A nanobody against a NifU C-terminal domain

The surface we looked at belonged to a NifU C-terminal domain-containing protein from Hyphomicrobiales, a member of a family associated with iron-sulfur cluster assembly. It was made up mainly of two helical stretches, which mixed phenylalanines with acidic and basic side chains, and of neighbouring glycine-rich loops.

The target sequence: MRQDQTFSKPASESERARIIAETLEALREKFRADGGDIALVSIDGPRVKVRLAGACVGCGAANETLGFVRKQLSLALGGGPVSVIPALDAEPA

The starting nanobody: QVKLEESGGGLVQAGRSLRLSCAASEHLSLYLRVGWFRQAPGKERESVAVISNADDSISYADSVKGRFTISRDNAKKTLYLQMNSLKPEDTAVYYCAAPGLLRRGFTSWGQGTQVTVSS

Co-folded model of the target and the binder:
Amino acid sequence: MRQDQTFSKPASESERARIIAETLEALREKFRADGGDIALVSIDGPRVKVRLAGACVGCGAANETLGFVRKQLSLALGGGPVSVIPALDAEPA
Amino acid sequence: QVKLEESGGGLVQAGRSLRLSCAASEHLSLYLRVGWFRQAPGKERESVAVISNADDSISYADSVKGRFTISRDNAKKTLYLQMNSLKPEDTAVYYCAAPGLLRRGFTSWGQGTQVTVSS
């Protein structure tokens, strides 16, 4: 993930979805290095649902991890509103 | 893996100050947390000061609050620990670390830098 780029807000919902997917894909390398993974499940307005795999899913670290993902997505979207919601175990990835 | 290298340790008199540096091979904002840890002889490694990149909060061990300050320079990929009013009990090997995104498994650690505080 590069932090030296200037980001602007997406011009469309499809561009927004593309940026979200690309940002999460770029983070997967870091998650895999720590024995886990992250997958985009759905986007519903400002709500981005993700599935965390591996490691201590559901322990206290999960909230901090989701906050980190939210911060990375917000930066990539030019600071626009976004929330990150963990998917339930039974939901498709 | 990120490579981390601590520097700035040494022998200092109690009451004096020391500033530790940790050079990283990647931007520090790309980790869930970055922090300083220490291990005194015969003791377990303990957290000293940690910055969370999720919410930018900073936490300190109770024994160092008010005396130590963690900071970072993202452009230089460097983490700092300013240690004021040093006490003999601060004697330890100090490590910087960038734990993974899930808190599990082996994380990146430096080789450590010795801080020795004499009376």

Every structure and outcome here came from a model's predictions, and none was measured at the bench. Residues were numbered sequentially along each chain, without an antibody numbering scheme. Each mutant was compared with the template, meaning the best design up to that point. The first template was the starting nanobody, which the model could not place on the target with confidence.

1. We began in CDR2 with S52G, which was predicted to be neutral. The replacement removed a small hydroxyl side chain and gave the backbone more freedom. Neither version settled into a reliable position on the target, so there were no contacts to compare, and the template kept its serine.

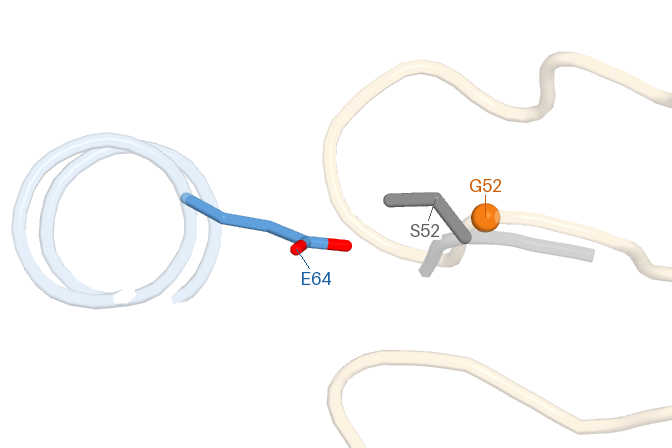
S52G is shown near target E64, with the old side chain in gray, the new one in orange and the target's residues in blue. Throughout, dashed lines are the polar contacts of just the one model drawn; the description keeps to bonds found in a majority of the models.

2. S29Y+L101P, in CDR1 and CDR3, ranked better and became the template. Now a defined complex appeared. The binder's Y29 lay against target L75 and made a backbone hydrogen bond to target Q72. Its P101 rested on target K30, F31 and D34, with a backbone hydrogen bond to target T65. Both loops thus had a foothold on the helices, although we could not tell which replacement was responsible.

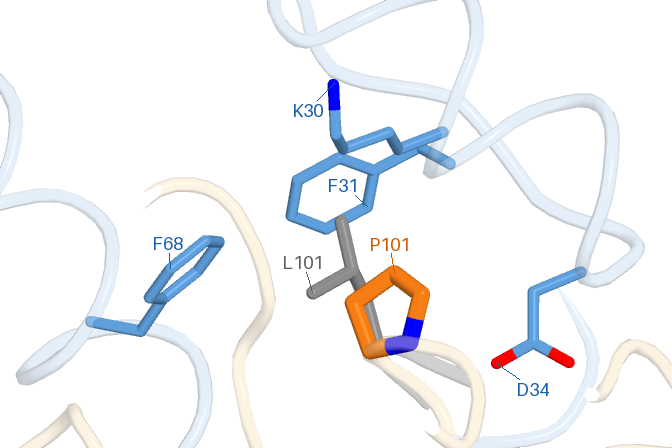
L101P is shown with target K30, F31, D34 and F68.

3. The next mutant, Y31I+P101L+L102I, outperformed the template in silico and took its place. In CDR1, Y31 had leaned on target K30, whereas I31 only grazed target F68. The restored leucine at binder position 101 kept the contacts with target K30, F31 and T65, reached F68, and formed a backbone hydrogen bond to D34. Unlike proline, leucine has a backbone NH to donate, and its side chain could plausibly bridge the two phenylalanines. Binder I102 held on to target F31 and D34 while trading G36 for G54, and binder R104 gained contact with target C56. The credit belonged to the three replacements together.

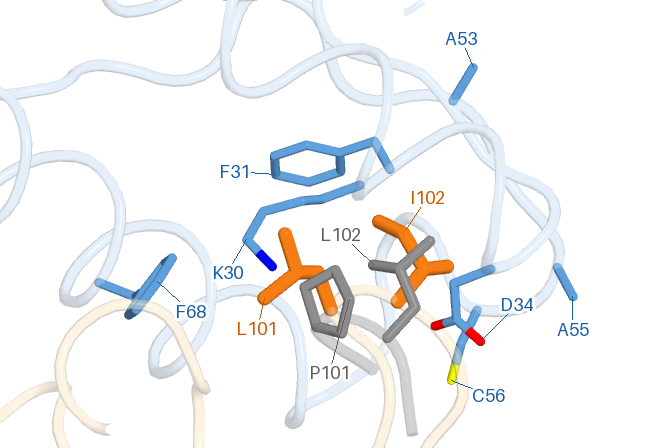
L102I and P101L are shown among target K30, F31, D34, C56 and F68.

4. With Y29T+I102H, the nanobody was less likely to bind, by the model. Threonine preserved the backbone hydrogen bond to target Q72, as one might expect of a main-chain contact. Histidine hydrogen-bonded to target D34 and still touched G54, but it lost the isoleucine's packing on target F31. Farther along CDR3, R103 lost its backbone hydrogen bond to target D34, and R104 left target C56. A polar ring may have fitted this spot less well than an aliphatic side chain, though the threonine could also have contributed.

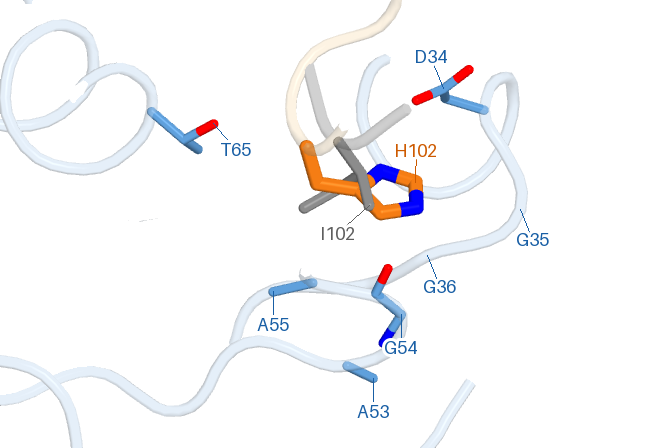
I102H is shown with target D34, G36, G54 and T65.

5. I31G, in CDR1, was predicted to be strongly deleterious, and the model could no longer place the nanobody reliably. The isoleucine had merely brushed target F68, so its contacts did not explain a loss this large. Perhaps a substantial side chain here supported the loop's shape, which the flexible glycine could not do.

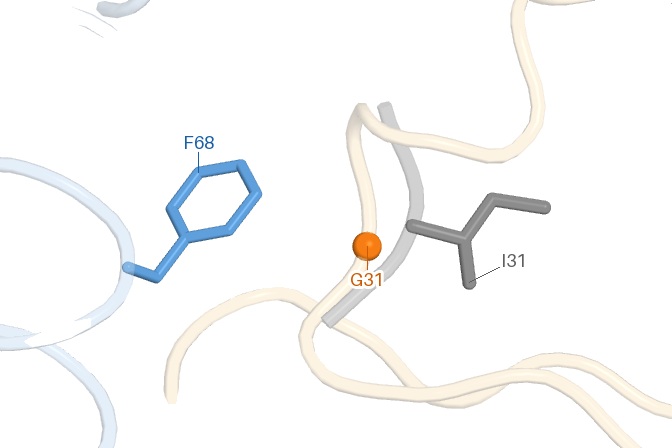
I31G is shown beside target F68.

6. L30A+L32M+S52D underperformed in silico. The binder's L30 had made a backbone hydrogen bond to target K30, while alanine only skimmed K30 and F68. Methionine at binder position 32 covered target E64 and F68 much as leucine had. In CDR2, S52 had hydrogen-bonded to target E64, but D52 found no lasting partner, and binder R33 and A54 also stopped packing on that glutamate. Repulsion between two carboxylates was a reasonable suspect, though the aspartate was not tried alone.

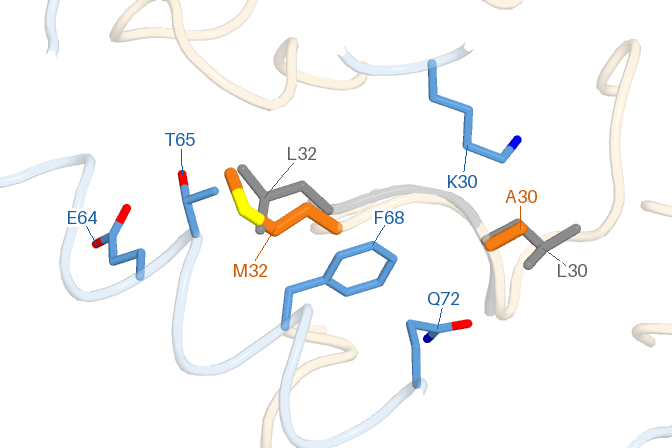
L32M and L30A are shown with target K30, E64, T65, F68 and Q72.

7. Y29V+G100A+L101W ranked far worse. In the template, Y29 had its backbone bond to target Q72, G100 lightly touched target D34, and L101 sat among target K30, F31 and F68. The mutant yielded no trustworthy complex. Tryptophan may have been too large for the leucine's place, or alanine may have restricted a turn that glycine allowed, and we could not rule out the valine.

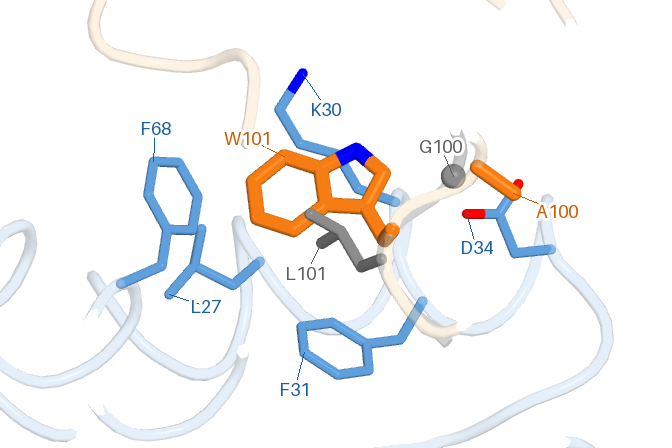
L101W and G100A are shown with target L27, K30, F31, D34 and F68.

8. By the model, Y29S+S52N+I102G was much less likely to bind, and it too lacked a dependable placement. It altered all three CDRs, at residues that had engaged target Q72, E64, and F31, G54 and D34, respectively. Glycine removed the hydrophobic side chain that had met target F31, which seemed a likely cost, but its share could not be separated from the rest.

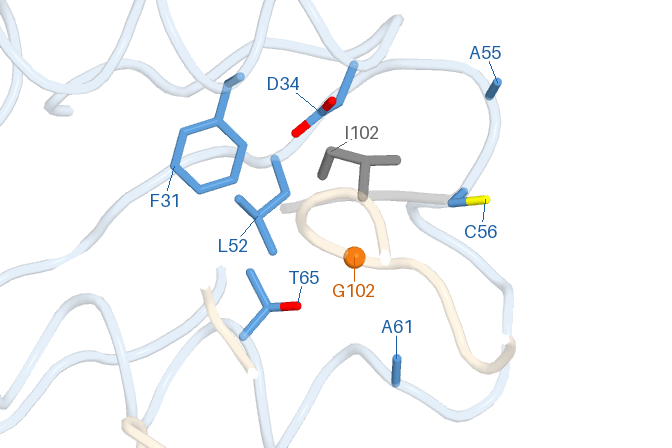
I102G is shown with target F31, D34, A55, C56 and T65.

9. Next came L101K on its own, and the prediction was severely deleterious. The leucine had lain against target F31, F68 and K30, with backbone hydrogen bonds to D34 and T65. With lysine, no convincing complex formed. We inferred that a positive charge was poorly suited to a spot lined by two aromatic rings and another lysine, even with the acidic D34 nearby.

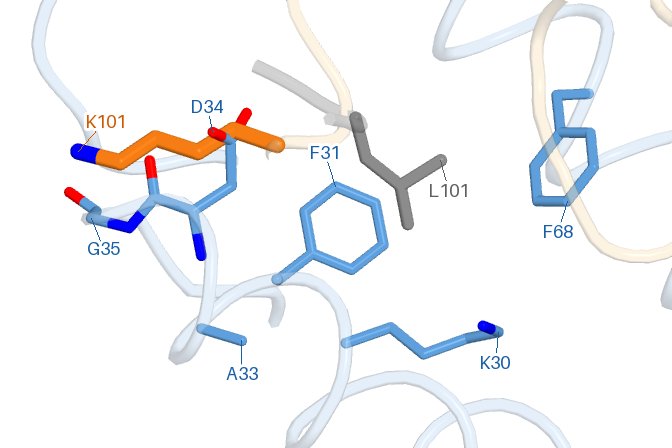
L101K, laid onto the earlier design's pose, is shown with target K30, F31, D34 and F68.

10. R33I+N53Y, spanning CDR1 and CDR2, underperformed by a wide margin in silico. The binder's R33 had packed on target E64 and formed a salt bridge with it, and N53 had made a backbone hydrogen bond to target K71. Isoleucine could not supply that charge, and tyrosine added considerable bulk. The mutant's position on the target became uncertain, so we could not see which mattered more.

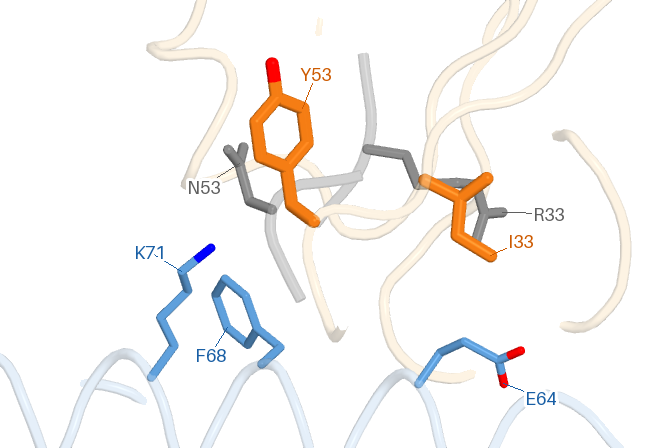
N53Y and R33I are shown with target E64, F68 and K71.

11. I31P+L101F+R104Y ranked much worse, again without a credible arrangement of the two proteins. The replaced residues had touched target F68 from CDR1, the patch around target F31 from position 101, and target C56 and A61 from position 104. Proline may have distorted CDR1, or the new rings may have crowded CDR3. Both aromatic replacements at position 101 had fared badly, but each had come with other changes.

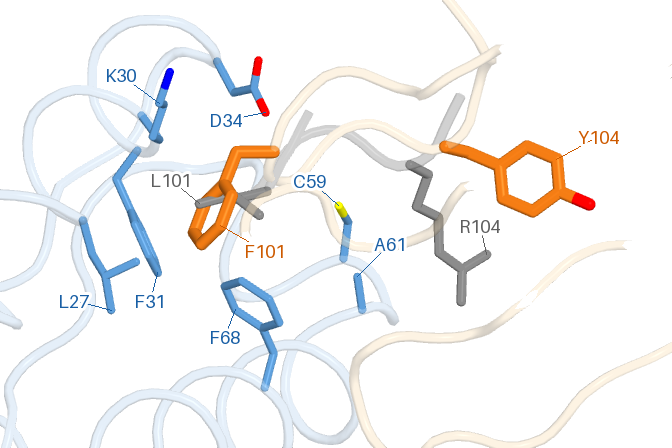
L101F and R104Y are shown with target K30, F31, D34, A61 and F68.

12. P99K, near the beginning of CDR3, was predicted to be strongly beneficial, and this mutant became the template. Neither the proline nor the lysine kept any consistent contact with the target. The gains appeared elsewhere, as binder L30 packed on target K30 and binder I102 on target D34. The effect therefore looked indirect. Removing proline's backbone constraint may have let the loops settle, or the added charge may have complemented the target's acidic residues from a distance.

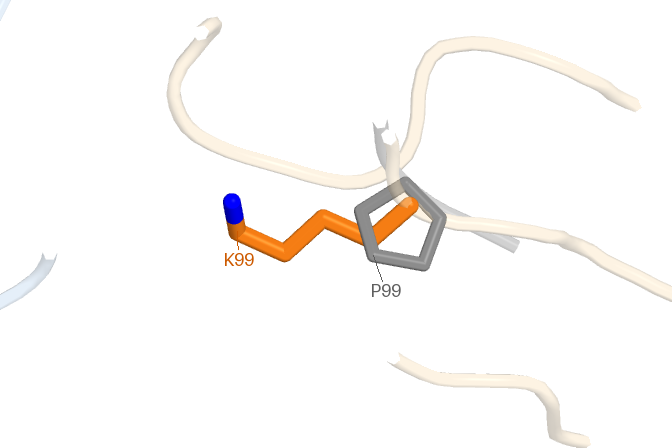
P99K is shown with no target residue close enough to be drawn.

13. R33L made the nanobody less likely to bind, by the model. The arginine's salt bridge and packing with target E64 gave way to a glancing touch from leucine, and binder S52 lost its hydrogen bond to the same glutamate. This single replacement suggested that the long, positive side chain both paired with E64 and helped keep the serine engaged. That also fitted the earlier result for the mutant carrying R33I.

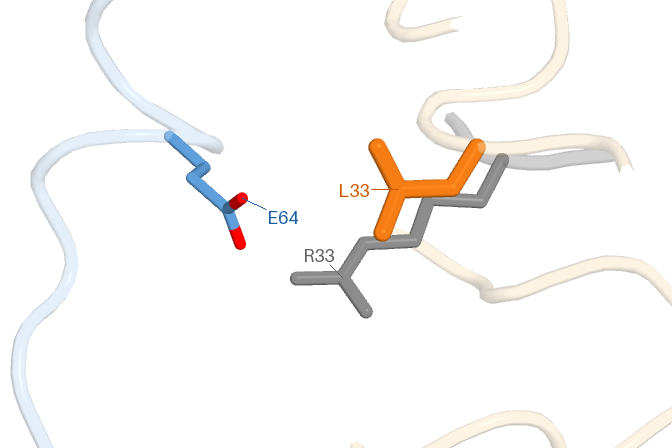
R33L is shown beside target E64.

14. L32P+D56Q fell far below the template in the ranking. Proline in CDR1 retained the leucine's contact with target F68 but lost E64. Glutamine in CDR2 still touched target K71, without the aspartate's salt bridge. More of CDR2 let go as well, with S52 and A54 losing target E64 and N53 losing its backbone bond to target K71. New contacts from binder K99 to target E64 and from binder R104 to target C59 did not compensate. Either the missing charge or a reshaped CDR1 could have loosened the hold on this helix.

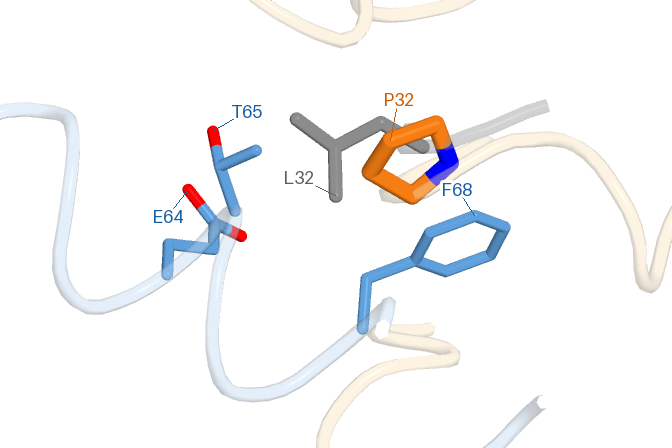
L32P is shown with target E64, T65 and F68.

15. For E26Y+L32V+A54K, the model predicted a sharply deleterious effect and gave no reliable complex. The binder's E26 had formed a salt bridge with target K30, and its L32 and A54 had both nestled against target E64 and F68. The mutant removed that charge pair, shortened one hydrophobic side chain and put a long lysine where a methyl group had fitted. Any of these might have been costly.

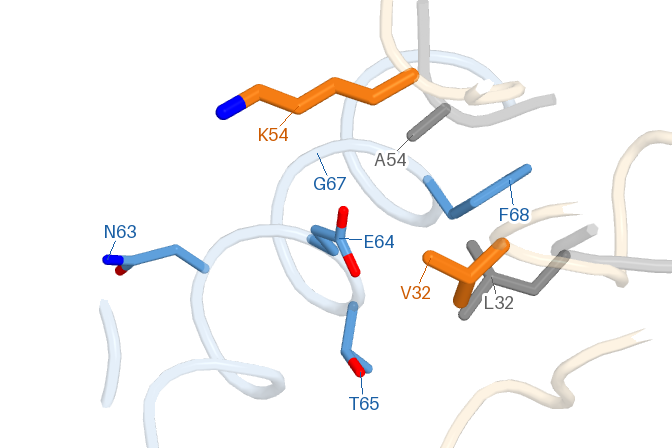
A54K and L32V are shown with target N63, E64, T65, G67 and F68.

16. L30F+A54Y underperformed badly in silico. Phenylalanine in CDR1 packed on target K30, as leucine had. Tyrosine in CDR2 still touched target E64, but it met G67 in place of F68. Meanwhile binder Y29 lost its backbone bond to target Q72, R33 its packing on target E64, and S52 its hydrogen bond there. We inferred that extra bulk had displaced the loops, perhaps at position 54, where the mutant carrying lysine had also done poorly.

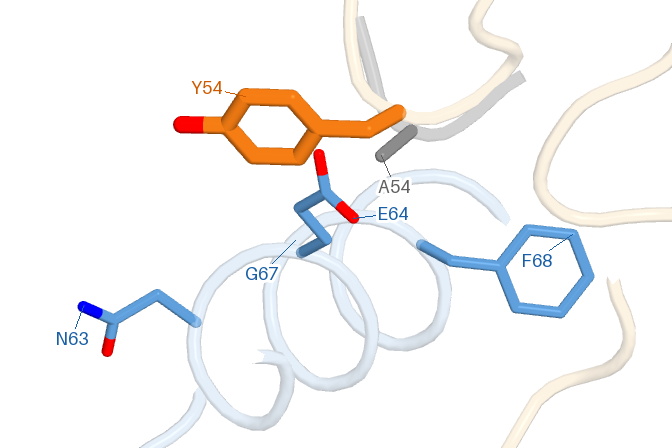
A54Y is shown with target N63, E64, G67 and F68.

The best design overall was mutant 12, which carried S29Y+Y31I+P99K+L102I, with position 101 back at its original leucine. It ranked far better than the start, and its predicted interface was moderately confident.

Its sequence: QVKLEESGGGLVQAGRSLRLSCAASEHLYLILRVGWFRQAPGKERESVAVISNADDSISYADSVKGRFTISRDNAKKTLYLQMNSLKPEDTAVYYCAAKGLIRRGFTSWGQGTQVTVSS

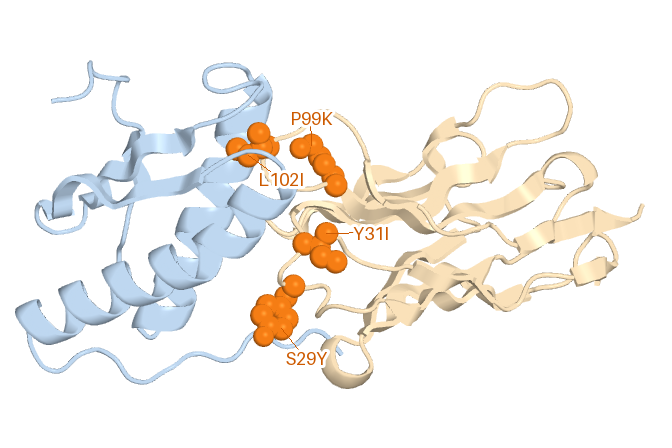
The whole final complex is shown with the target in pale blue, the binder in pale orange and the side chains that differ from the start as orange spheres.

So what did this target want from a binder? At the centre, the predictions favored medium-sized aliphatic side chains: L101 against target K30, F31 and F68, I102 against target F31 and G54, and L32 against target E64 and F68. Around these, they favored complementary charges, with binder E26 facing target K30, R33 facing E64, D56 facing K71, and R103 facing D34. Small residues suited CDR2, where S52 hydrogen-bonded to target E64 and A54 fitted against E64 and F68. Backbone hydrogen bonds to target D34, T65, K71 and Q72 completed the interface, the last involving binder Y29. Away from direct contact, the model preferred lysine to proline at binder position 99, and isoleucine to glycine at 31.

The clearest things to avoid, each predicted from a single replacement, were lysine at binder position 101, glycine at 31 and loss of the arginine at 33. Combined mutants also argued, less firmly, against aromatic rings at 101, histidine or glycine at 102, aspartate at 52, bulk at 54 and proline at 31 or 32.